Mutating a minibinder against an SsgA family regulator

The target is an SsgA family sporulation and cell division regulator from Actinomycetes, or possibly one domain of it.

Target sequence: MEAEYYSAVSEDGDRIEDPSEDALFMMIGDLDGTDNTFLAVRPAGGASGWSVSVTLLDGGRFEVVRRDTARDEHEVTVSASPNDIARELTIWLAARDTGAR

Starting design, an 85-residue minibinder: SNYNWEAPIIHAVKIPKGLKALVWLKIGEEEFDIFIVLSKKGELDGVEVDDKLSEKSKRMILEVVEDNIEEIASMIIEYFYEINQ

Co-folded model of the target and the binder:
């Protein structure tokens, strides 16, 4: 089944099409320091110009990189809270679909 | 490989197993955001490429990265130490 909006793929190959906030939370919680250290979120086919990564750092915090070339955005934030990351990412990702200006 | 390419490093961060970089790979007229993981020894450990790309594009990206990994890894490492001093 193809994604309608975006897909998330973790380094270990786990893949969720159009992930919910809870699914993103689960994927972030599954990150580890060996074989599954980051996940990427990318637009559905035909959409372009943005990407997200969430990366587990030493010490158990997460780095979130949001890049959107169409809007000249490149933001790096660090958070210890998978819940906060999943919530904030869901809001950010929803804004990609609308072309909010 | 014979491709005309550039690989500006957009972001790099230390992870437990090495370094992870966001690379703006330009091949001819095409551009791709890819993620590259280097081991602690600076060797290629993985490349994440958008799986929605055509198989031709994915092969082209991997060929360029693998054929030029010593140069690309050096750029990632130099970028990382320059911005994180």

The site lies largely on the target's strands. There, F38, A40 and V65 offer nonpolar surface, S51, S53 and T55 offer hydroxyl groups, and R15, R42, R67 and E63 carry charge. Target loops add E11, T37 and the stretch from A44 to S48.

Structures and outcomes alike are computed, with each mutation's effect inferred from a prediction of the complex rather than measured. Mutations are always in the binder, and each variant is made from, and compared with, the running best, initially the starting design.

Q: H11F+F35P: keep or toss, binding-wise?

A: Toss; predicted binding is far worse. Binder H11 hydrogen-bonds to target E63 and rests against target V65 and V76, while binder F35 covers target F38, A40 and S53. Phenylalanine cannot make that hydrogen bond, and proline fits poorly within a strand. Either could be responsible, and the variant has no reliable pose to inspect.

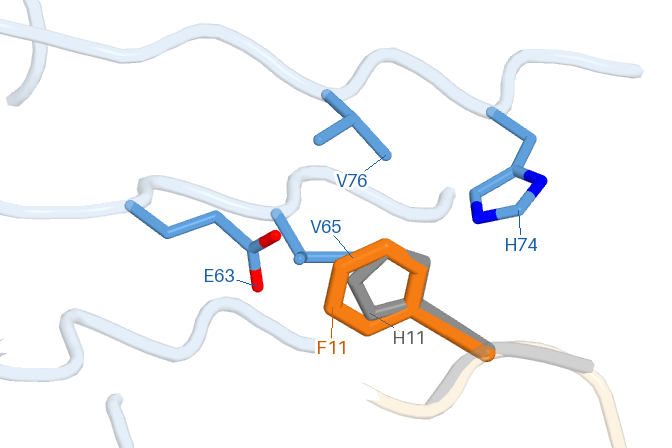
H11F laid onto the earlier pose, with the old side chain gray, the new one orange and target E63, V65, H74 and V76 blue. Each close-up shows one of several predicted models, with close polar atoms joined by dashes; the text follows the consensus of the predictions, so the two can differ.

Q: Is the binder predicted to bind the target better with I34V+F35G+D51N?

A: No, much worse, and its placement becomes uncertain. Binder I34 only grazes target R42, but glycine removes the whole ring at position 35, and asparagine lacks the charge that pairs binder D51 with target R15. Both losses are plausible causes.

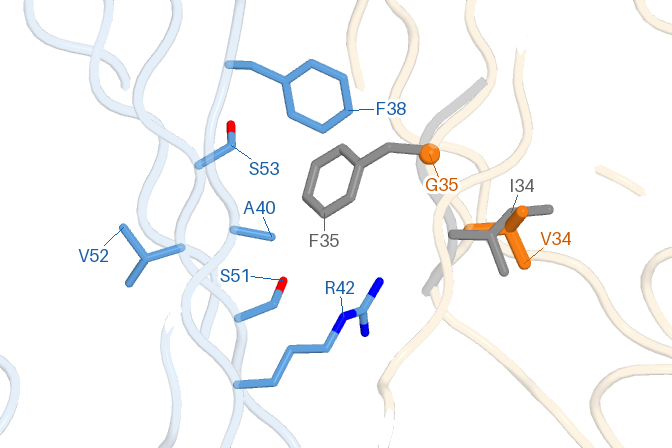
F35G and I34V laid onto the earlier pose, near target F38, A40, R42 and S53.

Q: Would I10P+I15R+E48V make the binder better?

A: Probably not; it looks far worse. Binder I10 leans on target R67, binder I15 on target T37, and binder E48 forms a salt bridge with target R42. The variant puts proline in a strand, charges a nonpolar contact and removes the bridging acid. With no trustworthy pose, these effects cannot be separated.

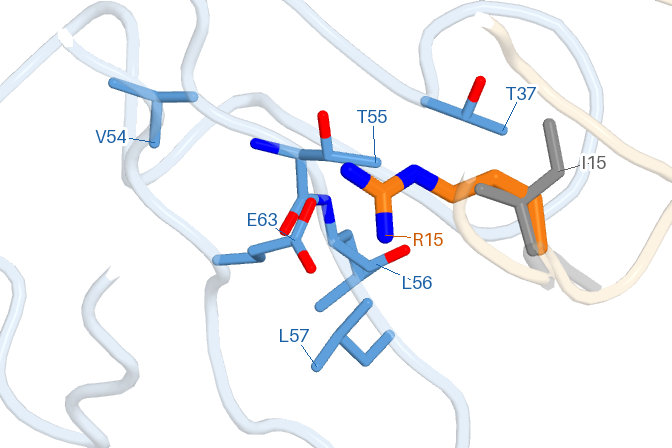
I15R laid onto the earlier pose, near target T37, T55, L57 and E63.

Q: Might F35W make this a weaker binder?

A: Not weaker, just about equivalent in the prediction. The pose changes, however: where phenylalanine covers target F38, A40 and S53, tryptophan lies against target V9, E11 and G13. The larger ring may not fit the original spot. The starting design remains the running best.

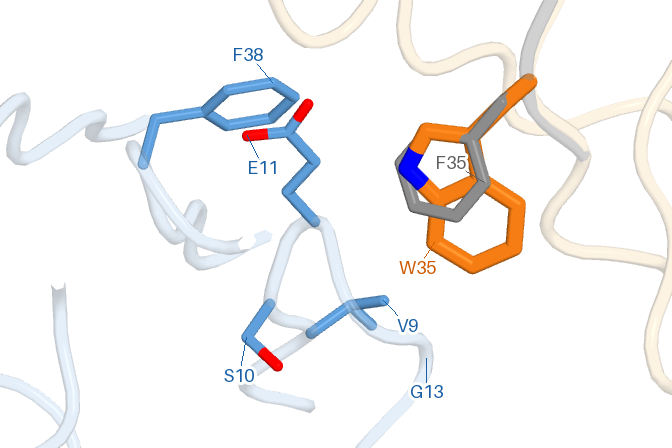
F35W near target V9, E11, G13 and F38, with the old binder laid onto the new pose.

Q: I10M+I15V+F35H: keep or toss?

A: Toss; modelled binding worsens, and no dependable pose emerges. Methionine is more flexible than the isoleucine against target R67, valine has less reach toward target T37, and histidine brings a smaller, more polar ring to target F38 and A40. Any of these might loosen the fit.

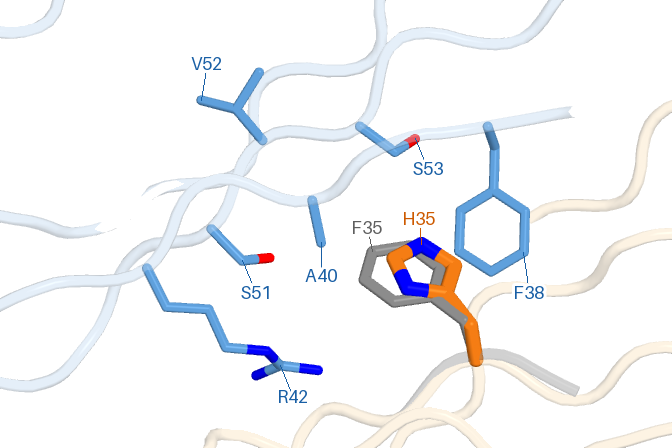
F35H laid onto the earlier pose, near target F38, A40, R42 and S53.

Q: Does predicted binding improve with D33E+D51E?

A: No, it is much worse. Binder D33 forms a salt bridge with target R67 and a backbone hydrogen bond with target R42, while binder D51 pairs with target R15. Glutamate keeps each charge but adds a carbon. Reach may therefore matter at one or both positions, though the model cannot place this variant with confidence.

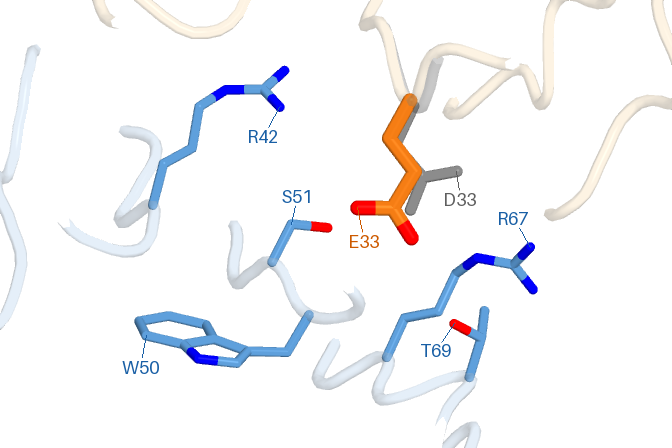
D33E laid onto the earlier pose, near target R42, S51 and R67.

Q: Would K20L+K52D+L53A make the binder better?

A: Probably, yes. Binder K52 holds a positive charge close to target R15; aspartate turns that into a salt bridge and also hydrogen-bonds to the backbone of target G45. Binder L20 gives up lysine's hydrogen bonds to target S53 and T55 but still sits against target F38 and T55. Position 53 of the binder has no stable contact before or after.

The charge reversal is an appealing explanation, but no variant isolates it. All three mutations enter the running best.

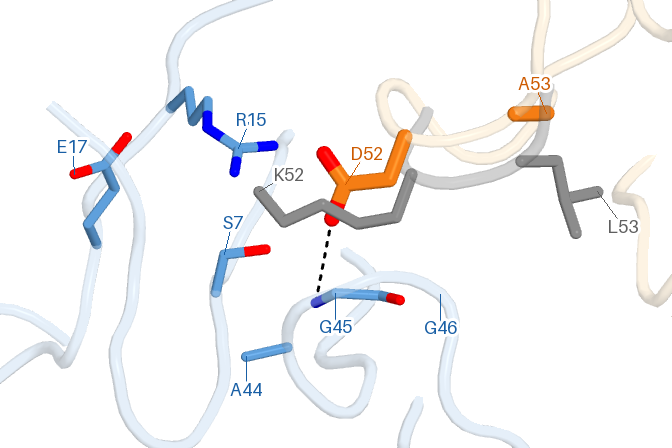
K52D and L53A near target R15, A44, G45 and G46.

Q: Could you tell me whether E48H weakens binding?

A: It is predicted to strengthen it, in fact. Binder E48 lies against target F38 and forms a salt bridge with target R42. Histidine keeps the F38 contact, hydrogen-bonds to R42 instead and also reaches target V9. A ring that can both pack and hydrogen-bond seems to suit this mixed surface. E48H is carried forward.

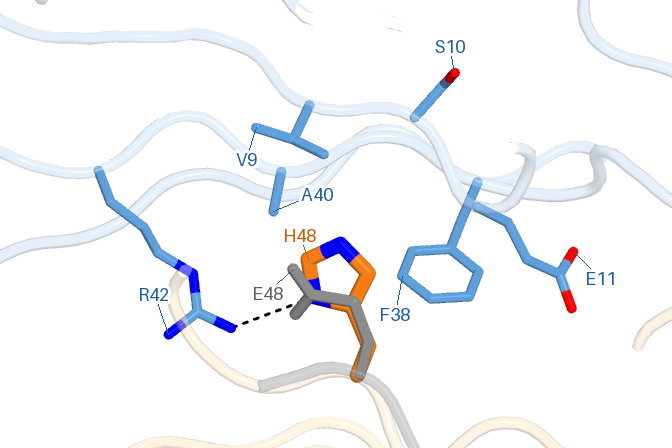
E48H near target V9, E11, F38 and R42.

Q: L22F+V49N: keep or toss, binding-wise?

A: Toss; computed binding worsens. Binder L22 only brushes target R67, whereas phenylalanine settles against target S53 and V65. Binder position 49 skims target R42 with either side chain. Elsewhere, binder D52 stops packing against target G45. The new ring contacts bring no net gain, and it is unclear which mutation carries the cost.

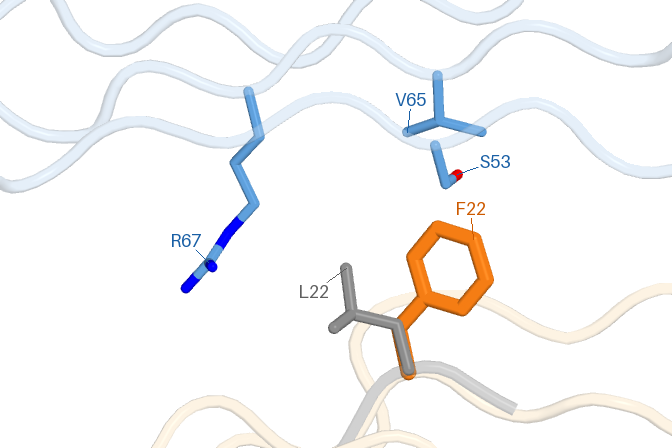
L22F near target S53, V65 and R67.

Q: Is the binder expected to bind better with L22Q+I34P?

A: Yes, better. Binder Q22 trades leucine's faint contact with target R67 for a hydrogen bond to target S51, a natural partner for an amide. Binder P34, like isoleucine, hardly meets target R42, but its neighbor D33 gains a salt bridge to that arginine, and binder H48 now rests on target E11.

Proline may steady the loop, or the new hydrogen bond may matter more. Both mutations join the running best.

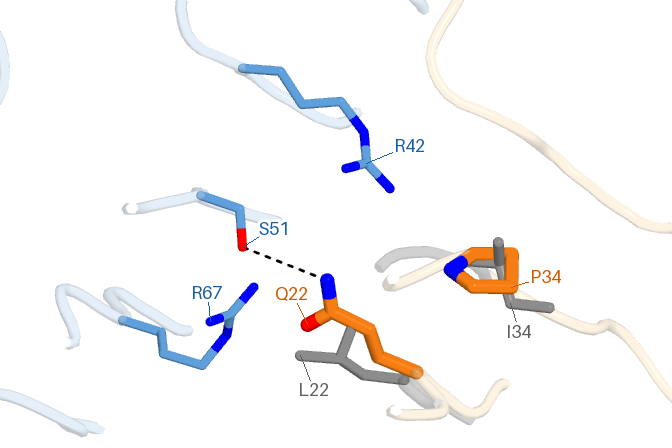
L22Q and I34P near target R42, S51 and R67.

Q: Would D50S make the binder better?

A: Probably not; it looks far worse, with no convincing pose. Binder D50 lies against target R42, and this lone mutation shows how sensitive the position is. Although no salt bridge is seen there, aspartate may complement the arginine's charge or hold the binder's loop in shape.

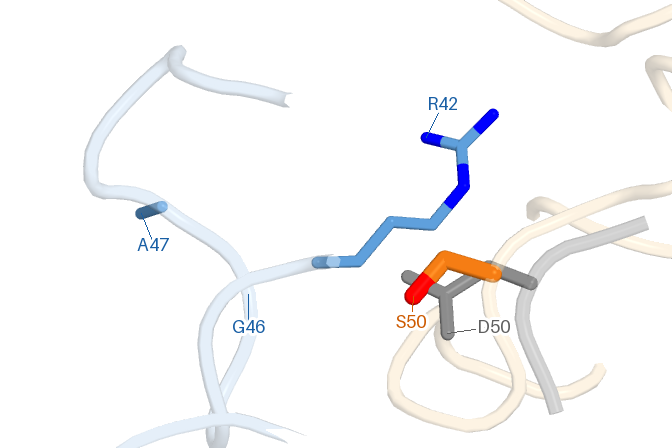
D50S near target R42, G46 and A47.

Q: I wonder, does I83R make this a weaker binder?

A: No, predicted binding is about the same. Position 83 is on the binder's helix, and neither isoleucine nor arginine makes lasting contact with the target, so the new charge has no evident partner. It is not carried forward.

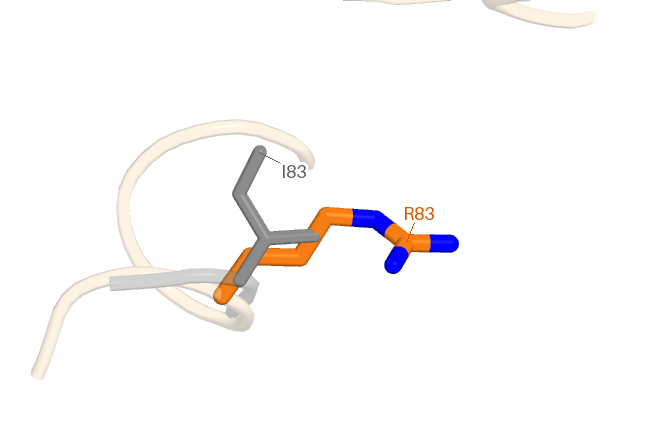
I83R, with no target residue close enough to be drawn.

Q: D50S+V64I+I83R: keep or toss?

A: Toss; predicted binding falls sharply. Binder S50 still touches target R42, but binder D52 loses its salt bridge to target R15. The two helix positions make no persistent target contact in either form. D50S is the likely cause, since it produces a large drop alone.

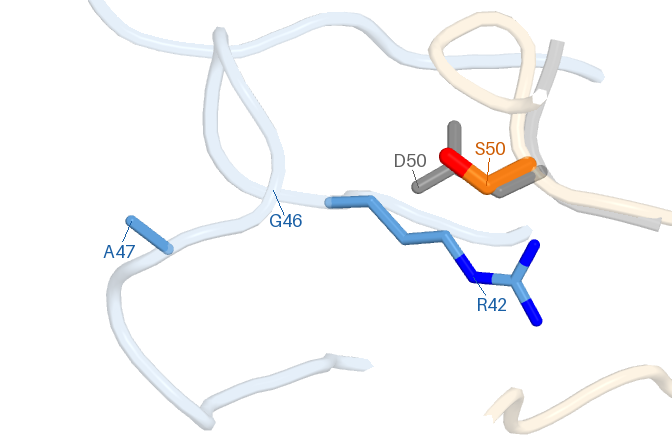
D50S in this variant, near target R42, G46 and A47.

Q: Does the modelled binder do better with D50S+A53L+I83R?

A: No, far worse, and the pose is unreliable. Binder A53 and I83 have no regular target contacts to lose, which again points to the aspartate beside target R42. Restoring the original leucine at binder position 53 does not compensate.

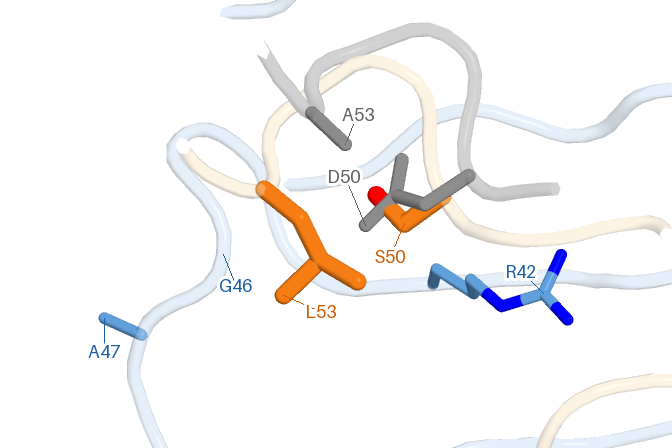
D50S and A53L near target R42, G46 and A47.

Q: Would V13L+H48K+D50E make the binder better?

A: Probably not; it looks much worse. Leucine enlarges binder V13 against target E63, lysine replaces the ring lying on target E11 and F38, and glutamate lengthens the acid beside target R42. Keeping a negative charge at position 50 is not enough in this combination, but without a credible pose no single cause stands out.

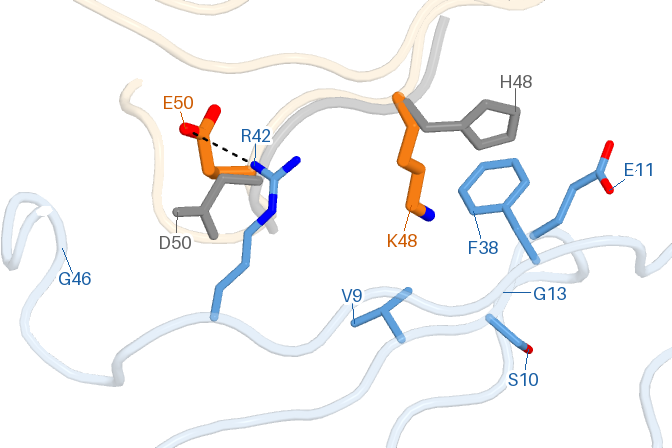
H48K and D50E near target E11, F38, R42 and G46.

Q: Might M75K weaken the binder?

A: Not weaker, just equivalent, as modelled. Neither methionine nor lysine at this binder helix position engages the target steadily, which fits the lack of change. The running best keeps methionine.

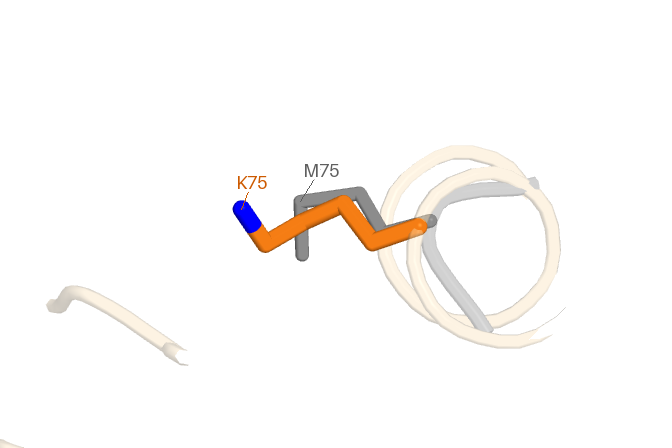
M75K, with no target residue near enough to be drawn.

Q: F35L+H48Q+D52F: keep or toss, binding-wise?

A: Toss; expected binding is far worse. Binder F35 spans target F38, A40, R42 and S53, while leucine retains only F38. Binder Q48 keeps target F38 and hydrogen-bonds to target R42 and the backbone of V9 and S10. Binder F52 spreads over target A3, Y6, S7 and P43 to G45, but forfeits the salt bridge to target R15 and the hydrogen bond to G45.

Elsewhere, binder W24 and V37 gain contacts with target R67 and F38 respectively, and binder P16 leaves target D58. The gains apparently cannot replace what is lost.

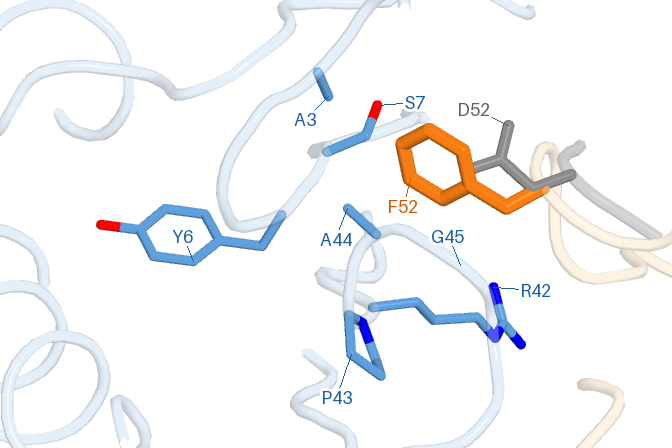
D52F near target A3, Y6, S7, P43, A44 and G45.

Q: Is predicted binding better with D50S+A53L?

A: No, much worse. Binder S50 scarcely reaches target R42. Binder L53 picks up target G46, and binder W24 meets target R67 and T69. However, binder D33 loses its salt bridge to target R67, and binder I15 and P16 come away from target T37 and L57. Changing this loop seems to disturb distant parts of the interface too.

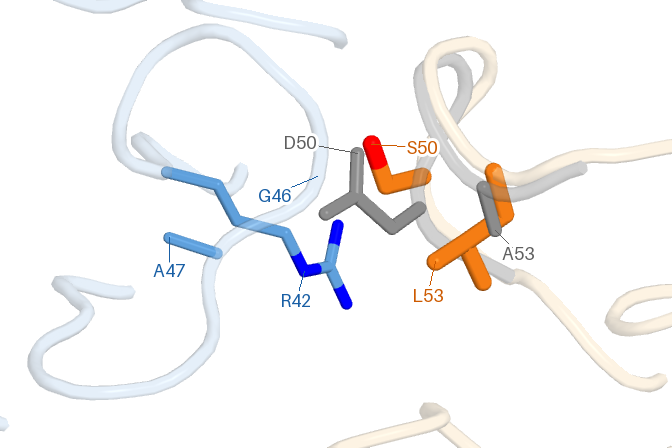
The D50S+A53L variant near target R42, G46 and A47.

Q: Would D50G+D52Y make the binder better?

A: Probably not; it looks worse. Glycine keeps only a trace of binder D50's contact with target R42. Binder Y52 rests on target G46, in place of aspartate's salt bridge to target R15 and hydrogen bond to target G45. Removing two acids from a loop facing arginines plausibly explains the decline.

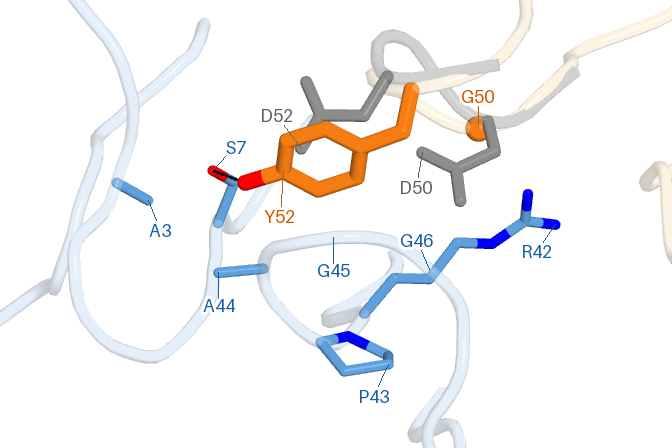
D52Y and D50G near target R42, G45 and G46.

The best design overall carries K20L+L22Q+I34P+E48H+K52D+L53A. It is predicted to bind far better than the start, and its interface is modelled with confidence.

Final sequence: SNYNWEAPIIHAVKIPKGLLAQVWLKIGEEEFDPFIVLSKKGELDGVHVDDDASEKSKRMILEVVEDNIEEIASMIIEYFYEINQ

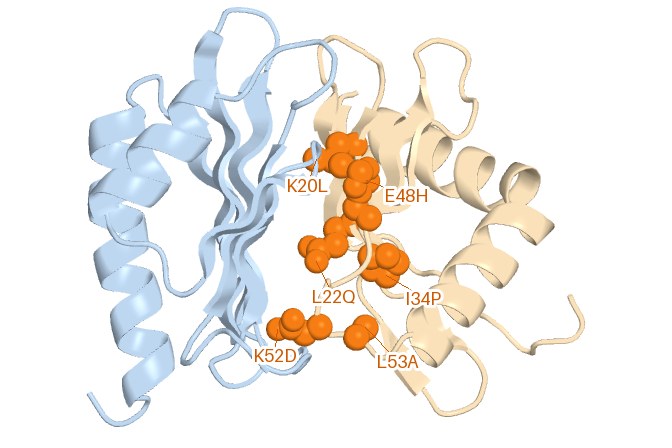
The whole final complex, with the target pale blue, the binder pale orange and side chains that differ from the start as orange spheres.

For this target, the predictions favor short acidic side chains facing its arginines: binder D33 at R42 and R67, D50 against R42, and D51 and D52 at R15. The evidence is most direct for D50, the only one of these mutated alone.

Around target F38, they favor phenylalanine at binder position 35 and histidine at 48, with leucine at 20 as part of a helpful combination. Glutamine at 22, bonded to target S51, and proline in the loop at 34 are favored as a pair. The best design also keeps binder H11 at target E63 and K17 at target E11, with nonpolar contacts from binder I10, V13, I15 and P16, though none is tested alone.

The predictions argue against serine at binder position 50 and, less directly, against neutralizing or lengthening the loop acids, putting aromatics at 52, shrinking F35 or placing proline in the contacting strands. Tryptophan at 35 and new positive charges at helix positions 75 or 83 offer no computed advantage.